# Minibinder mutations at the interface with a YqgE/AlgH protein

The target is a bacterial YqgE/AlgH family protein.

Target sequence: MRASSSETSSGSDSLAGSLLLAHPSLKEATFRRTAILLSNHDAEGAMGVVLNRPMRRVLSELGGDFALGPLAKVPLFCGGPVEPRQLLLCAWRPHTDQDGFKLFFGVSPEKATELVGEADVHLRAFLGYAGWTGGQLESELARETWVVSDLVPDLLTQTADEGLWRHVLGGIDPHWKLMAGEPDEPSRN

Starting binder sequence: MIKKKEYKINGKLIEIEFYGTLEEGEHKPIEVLDDSMKSFSKKMSKESIDEIVKEYWFDDFLQ

Predicted starting complex, target first:
């Protein structure tokens, strides 16, 4: 048991509240060039949402009560491959008096409606999520599948696609900026 | 239910609030979110969700 929580030293290896950035060599289509916000990480596993896979749709396109409501324009993102029909409403608000963020995971429609009206709040809808079983994330970290980052101040003002991944990686180390800038092109037949 | 956690990461305060029924007896984030979304998901079109998911993930796999 390792300490990293605000309560005590328990969960010291917990990465909840951090970003996982796909290593540039990761070519698997599901996670290639992703930036994942972890919401939970403990001995039984981890969970997060992919921040930079926009679906180019808005919540009203799911129909029903969203078509004409205050949440109609909330952007849809692919949150990951697990439970791809599961809707998850998440929001982020920077602190006013110190560095950091308040993160809201799985808010109800009522809470989301309250949040969407606030100037400093970013609200997104995710279909699906990313999940790891116990020990899996740790094994992937040991193989350097992911680069770990804290939440950067301009996280939500960047583009919401591969540019976010490049931006955060580039801020960690100039070496990563060069590798993150490697194009998929020129593609060859 | 709202479960709250705080982390200090490189001098940054990260507060995380989880919504749903987690503190009321469920300790699986998925089931908590599912419970919250059950009321919410009855307000959604299954056909619209299926179309969007298929277009995003499975269009190439269906071919």
């Amino acid at each position: 048991m390792r300490a990293s929580s605000s309560e005590t030293s328990s969960g010291s290896d917990s990465l909840a509240g951090s970003l996982l950035l796909a290593h540039p060599s990761l070519k698997e289509a599901t996670f290639r060039r992703t930036a994942i916000l972890l919401s939970n990480h403990d001995a039984e596993g981890a969970m997060g949402v992919v921040l930079n896979r926009p679906m180019r749709r808005v919540l009203s396109e799911l129909g029903g009560d969203f078509a004409l409501g205050p949440l109609a324009k909330v952007p849809l993102f692919c949150g990951g491959p697990v439970e791809p029909r599961q809707l998850l409403l998440c929001a982020w608000r920077p602190h006013t008096d110190q560095d950091g963020f308040k993160l809201f995971f799985g808010v109800s429609p009522e809470k989301a409606t309250e949040l969407v009206g606030e100037a400093d709040v970013h609200l997104r809808a995710f279909l699906g999520y990313a999940g790891w079983t116990g020990g899996q994330l740790e094994s992937e970290l040991a193989r350097e599948t992911w680069v770990v980052s804290d939440l950067v101040p301009d996280l939500l003002t960047q583009t919401a696609d591969e540019g976010l991944w490049r931006h955060v990686l580039g801020g960690i180390d100039p070496h990563w900026k060069l590798m993150a800038g490697e194009p998929d092109e020129p593609s060859r037949n | 239910m709202i479960k709250k956690k705080e982390y200090k990461i490189n001098g940054k305060l990260i507060e995380i609030e989880f919504y749903g029924t987690l503190e009321e007896g469920e300790h699986k984030p998925i089931e908590v979110l599912d419970d919250s979304m059950k009321s919410f998901s009855k307000k959604m079109s299954k056909e619209s969700i299926d179309e969007i998911v298929k277009e995003y993930w499975f269009d190439d796999f269906l071919q």

Every structure and outcome here comes from computer prediction rather than laboratory measurement.

## Helix 1 and the loop at target D65

Design 1 mutates the binder from K to Q at position 43, in helix 1, where the lysine forms a salt bridge with target D65. The bottom line is that predicted binding is unaffected. Q43 makes a backbone hydrogen bond with target G64, and the salt bridge appears dispensable. The starting binder remains the best design so far.

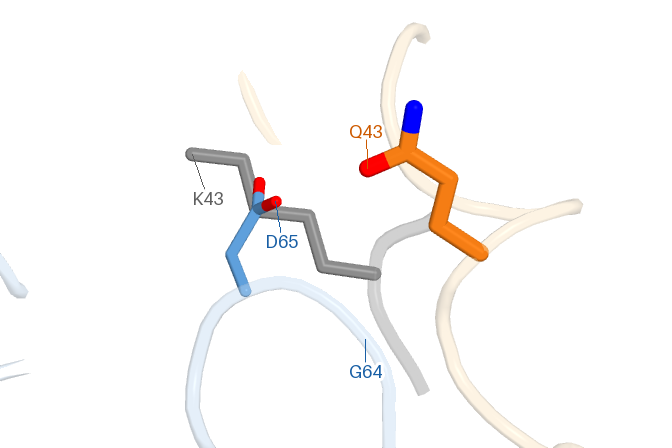
K to Q at position 43 near target G64 and D65, with the old binder overlaid on the new pose, the old side chain gray, the new one orange and target residues blue. These views use one predicted model apiece and draw its polar contacts as dashes; the text goes by what most predictions agree on, which may be fewer bonds.

Design 2 removes the same salt bridge with K to L at position 43. Once leucine is introduced, the modelled interaction stays about the same. L43 rests against target D65, F66 and P109, binder L33 reaches target Q86, and binder K46 comes near the like-charged target R85. Added packing may offset less favorable charges. The mutation is not kept.

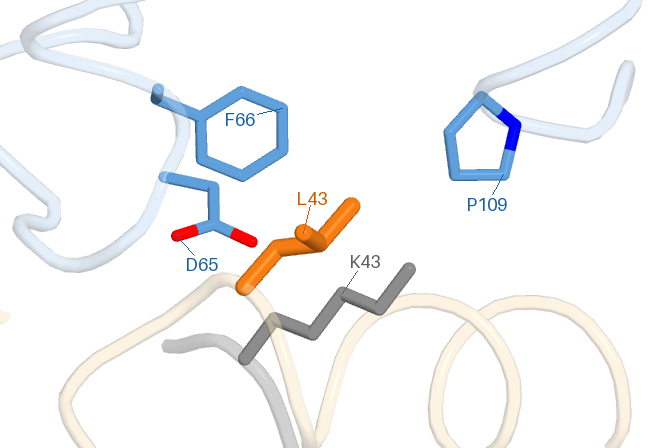
K to L at position 43, with target D65, F66 and P109.

## The binder's strands and helices

Design 3 combines E to W at position 17 with Y to T at position 56. In strand 2, E17 pairs with the backbone of target L103 and F105, touches F104 and forms a salt bridge with K102. In helix 2, Y56 lies against target R53, M55 and C78. The predicted binding call is a loss. The binder cannot be placed reliably, and either the missing charge or the missing tyrosine ring could be responsible.

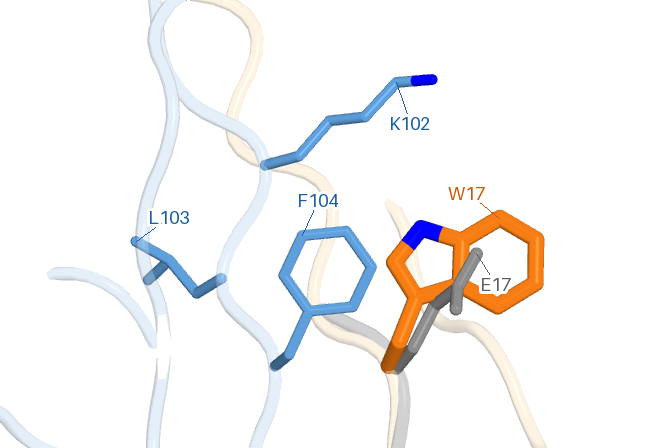
E to W at position 17, with target K102, L103 and F104.

Design 4 makes I to T at position 14, a strand 2 residue nestled against target L103 and L151. The bottom line is much poorer predicted binding, with no dependable model of the complex. Threonine keeps isoleucine's branching but is smaller and polar, so it probably covers these two leucines poorly.

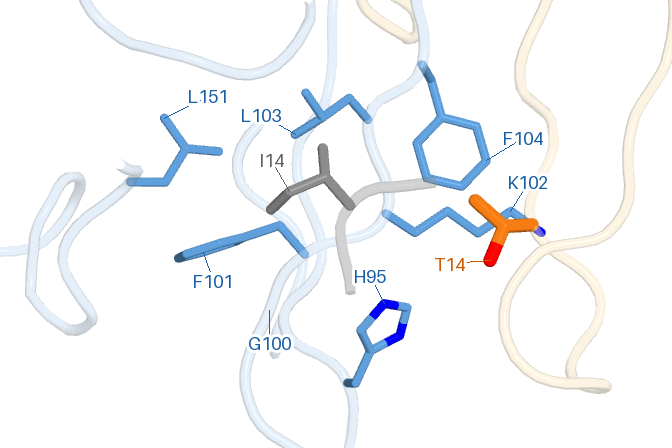
I to T at position 14, overlaid on the earlier pose near target F101, L103 and L151.

Design 5 pairs E to R at position 6 with K to Q at position 12. E6, in strand 1, has no stable target contact. K12, in strand 2, touches target D99, forms a salt bridge with D150 and hydrogen bonds to the L151 backbone. Once both are introduced, the computed interaction holds at about its former strength.

R6 stays unengaged, while Q12 meets target D99 and P153. Binder N10 loses its bond to target D150, but new contacts, including binder I14 with target F101, may compensate. Neither mutation is carried forward.

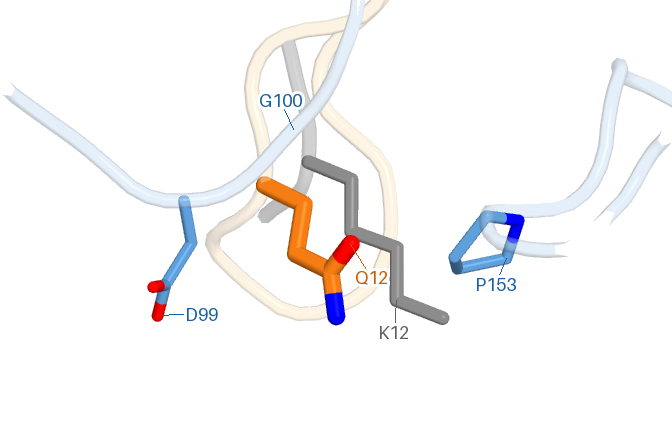
K to Q at position 12 near target D99, G100 and P153, with the old binder overlaid on the new pose.

Design 6 carries N to H at position 10 and E to M at position 15. The loop residue N10 hydrogen bonds to target D150. E15 lies against target H95 and K102 and pairs with the backbone of F101 and L103. The call for this pair is a predicted loss. Its placement is uncertain, and lost polar character at either site could be the cause.

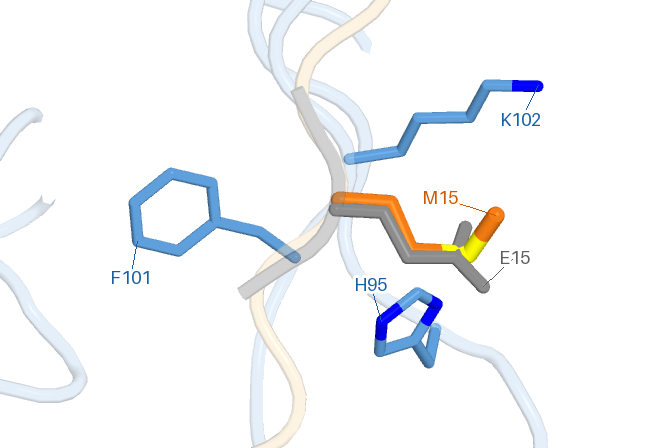
E to M at position 15, with target H95, F101 and K102.

Design 7 makes Y to S at position 7 and L to K at position 33. Y7, in strand 1, touches target A16, whereas L33, in helix 1, has no consistent partner. The bottom line is poorer computed binding. No trustworthy pose emerges, but both mutations remove hydrophobic surface that may support the interface or the binder's own fold.

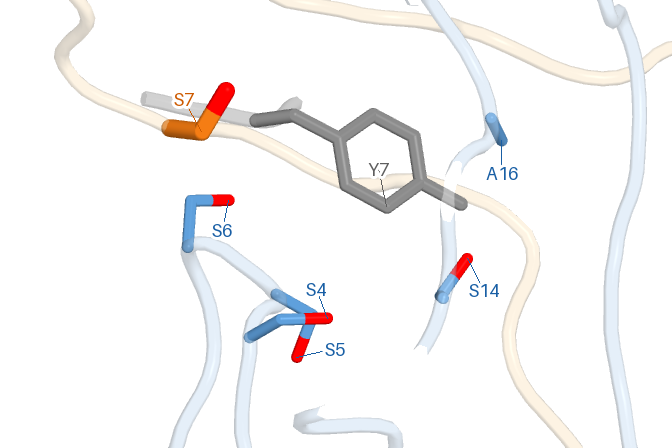
Y to S at position 7, overlaid on the earlier pose near target S14 and A16.

Design 8 combines Y to L at position 19 with I to Y at position 52. Y19, in strand 2, contacts target F104, G106, V107 and K111 and pairs with the F105 backbone. I52, in helix 2, meets target M55 and R57. Once these mutations are in, the predicted interaction weakens. The new contacts are unresolved: leucine may fit less well than a ring, or tyrosine may crowd the helix site.

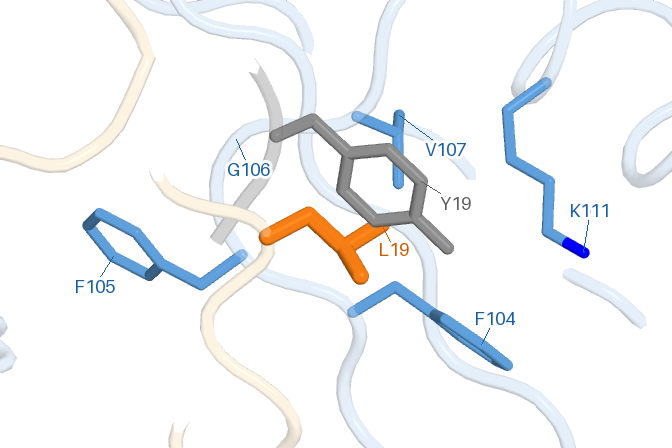
Y to L at position 19, with target F104 through V107 and K111.

Design 9 makes W to F at position 57, where helix 2 covers target T30, C78, G80 and P81. The modelled binding call is no change. F57 touches target C78 and P84, and binder I9 loses contact with target D150. A smaller aromatic ring seems sufficient, but the tryptophan stays.

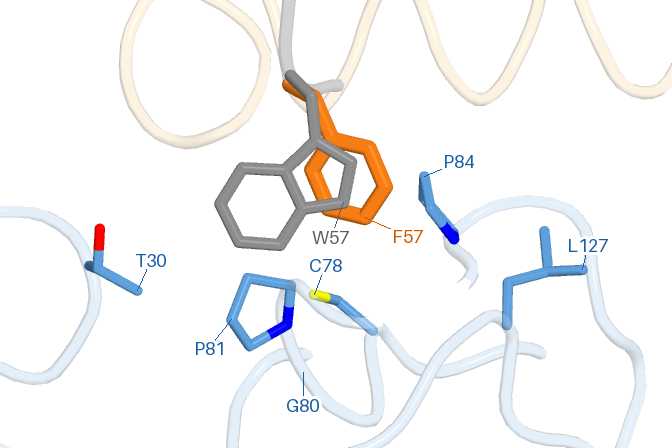
W to F at position 57, with target T30, C78, G80, P81 and P84.

Design 10 makes K to R at position 12, replacing the lysine that engages target D99, D150 and L151. The bottom line is poorer predicted binding, without a reliable pose. Since glutamine is tolerated in design 5, positive charge alone does not seem decisive. Arginine's bulkier tip may fit badly between these target loops.

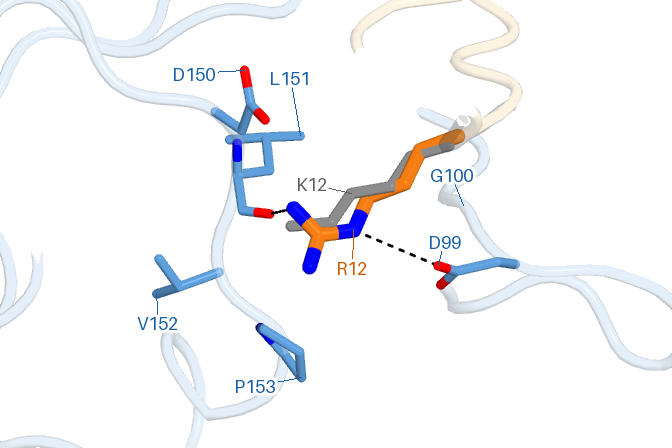
K to R at position 12, with target D99, G100 and D150 through P153.

Design 11 makes E to L at position 15, where the glutamate lies beside target H95 and K102. Once leucine is introduced, the modelled interaction weakens and the binder's position becomes uncertain. A nonpolar side chain plausibly suits the neighboring histidine and lysine less well than an acid, which also fits design 6. The starting binder is still the best design so far.

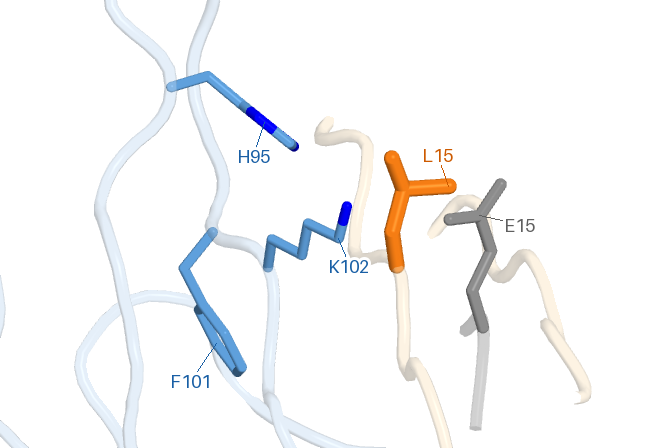
E to L at position 15, with target H95, F101 and K102.

## The region around target V107, helix 2 and strand 1

Design 12 pairs Y to H at position 19 with K to Y at position 43. Y19 contacts target F104 through V107 and K111, and K43 bridges to target D65. The predicted binding call is a large gain, making this the best design so far, and both mutations are carried forward.

H19 retains the backbone bond to target F105 and the contacts with V107 and K111, while Y43 settles against target F66 and P109. Binder K28 gains a salt bridge with target E44, and binder P29 and L33 reach target N40 and M47, respectively. An aromatic ring may suit the phenylalanine and proline, but leucine reaches both without benefit in design 2, and neither mutation can be credited alone.

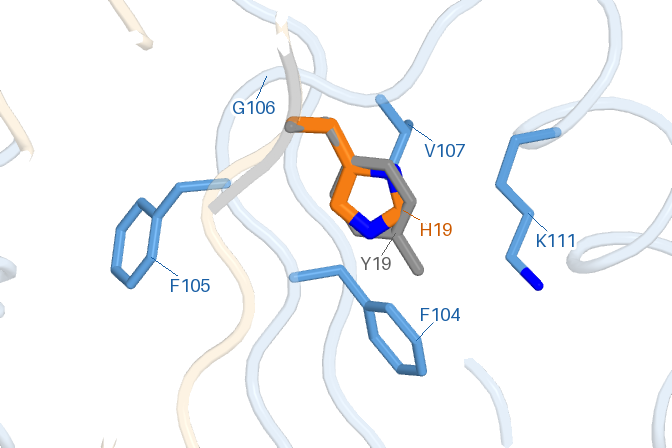
Y to H at position 19, with target F104 through V107 and K111.

Design 13 adds M to G at position 37 and Y to W at position 56. In the best design so far, M37 in helix 1 sits against target Q86, L87, L88 and Y129, and Y56 touches target M55 and C78. The bottom line is far poorer computed binding.

The binder shifts, and G37 makes no lasting contact, although W56 spreads over target R53, P54, M55 and C78. Glycine probably leaves a gap and loosens the helix, but the larger ring may also contribute. Both mutations are dropped.

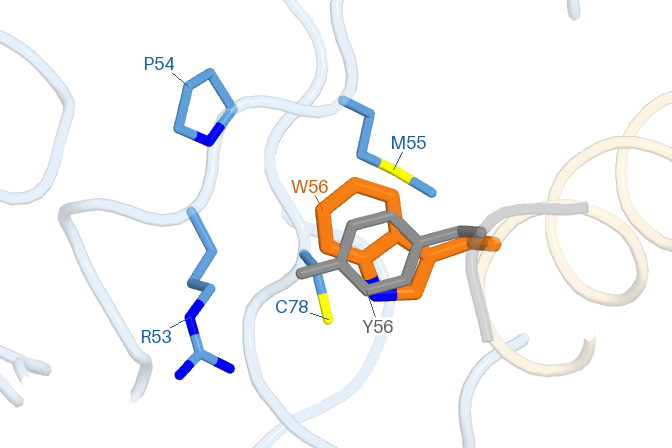
Y to W at position 56, with target R53, P54, M55 and C78.

Design 14 makes K to I at position 3, a strand 1 site with no persistent target contact. Once isoleucine is introduced, the predicted interaction strengthens, and this becomes the best design so far. I3 is equally unengaged, so contacts do not explain the gain. Isoleucine's preference for strands may help the binder's fold.

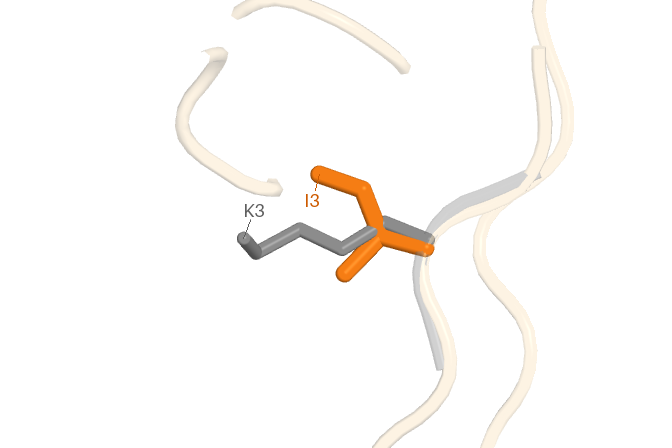
K to I at position 3, with no target residue near enough to draw.

Design 15 combines H to K at position 19 with Y to H at position 56. H19 engages target F105, V107 and K111, and Y56 rests on target M55 and C78. The computed binding call is a large loss, and no credible pose is found. Lysine may be repelled by target K111, and histidine may cover the two sulfur-containing residues less well. Neither is kept.

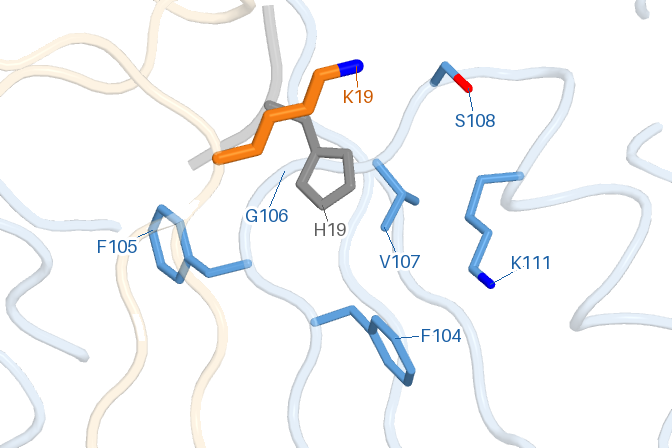
H to K at position 19, with target F104 through S108 and K111.

## The patch at target F66 and the strand edge

Design 16 makes F to M at position 40, where helix 1 meets target F66, L87, L89 and P109. The bottom line is improved predicted binding, and the mutation joins the best design so far. M40 touches the same residues, so new partners do not account for the gain. Its flexible side chain may follow this hydrophobic surface more closely than a rigid ring.

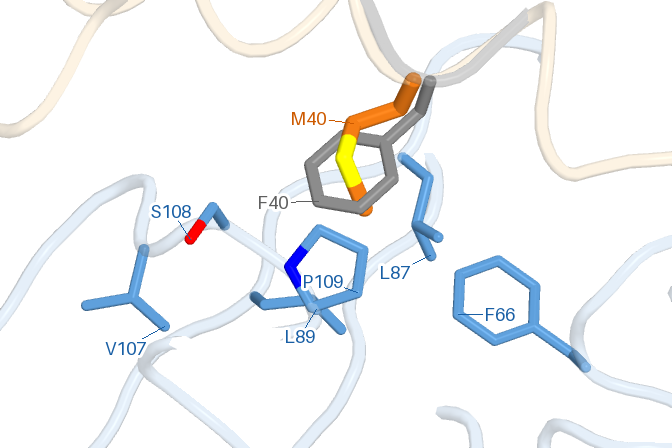
F to M at position 40, with target F66, L87, L89 and P109.

Design 17 pairs L to F at position 13 with E to D at position 15. L13 touches target H95 and Q98, and its backbone bonds to H95, D99 and F101. E15 touches target H95 and K102 and pairs with F101 and L103. Once both are introduced, the modelled interaction weakens sharply, and they are not kept.

F13 loses its packing against target H95, while D15 retains the same partners. Binder K12 loses its bond to target L151, and binder F18 and K28 no longer rest against target N40 and E44. The strand pairing survives, which suggests a poorer side-chain fit at one or both sites.

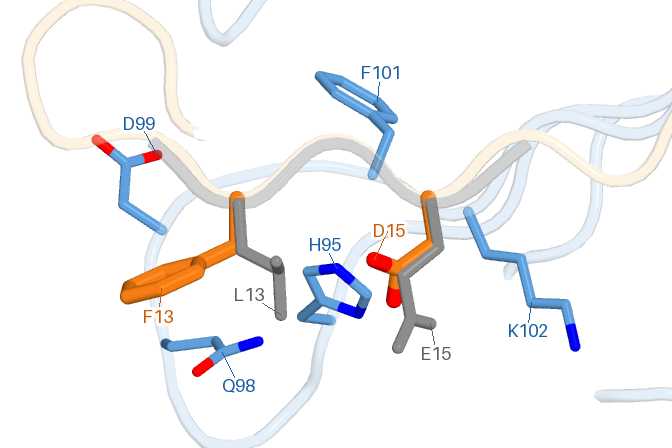
L to F at position 13 and E to D at position 15, with target H95, Q98, D99, F101 and K102.

## The whole interface

Design 16 is the best overall, with far better predicted binding than the start. It carries K to I at position 3, Y to H at position 19, F to M at position 40 and K to Y at position 43.

Final binder sequence: MIIKKEYKINGKLIEIEFHGTLEEGEHKPIEVLDDSMKSMSKYMSKESIDEIVKEYWFDDFLQ

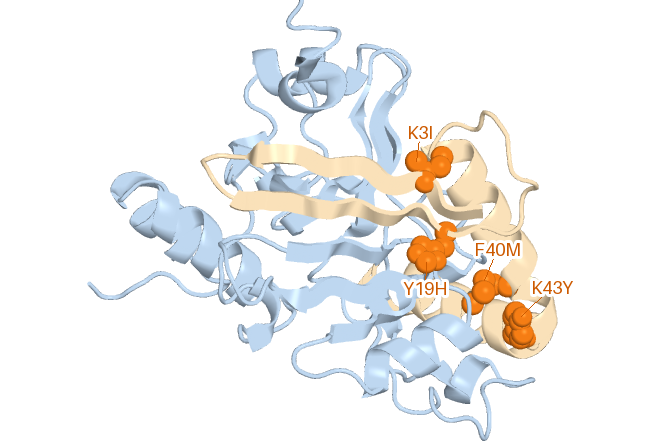
The final complex, with the target pale blue, the binder pale orange and side chains that differ from the start as orange spheres.

The predictions favor a binder whose strand 2 pairs with the target from D99 to F105. That strand does best with hydrophobic isoleucine at position 14, against target L103 and L151, and glutamate at 15, beside target H95 and K102. In helix 1, methionine at 40 is preferred over phenylalanine, and M37 appears to be an anchor. Histidine at 19 and tyrosine at 43 are favored as a pair. Helix 2 accepts tryptophan or phenylalanine at 57, and isoleucine at 3 helps without a steady target contact.

The predictions argue most directly against threonine at binder position 14, leucine at 15 and arginine at 12. Replacing Y56, reducing M37 to glycine or placing lysine at 19 also looks unfavorable, though that evidence comes only from paired mutations.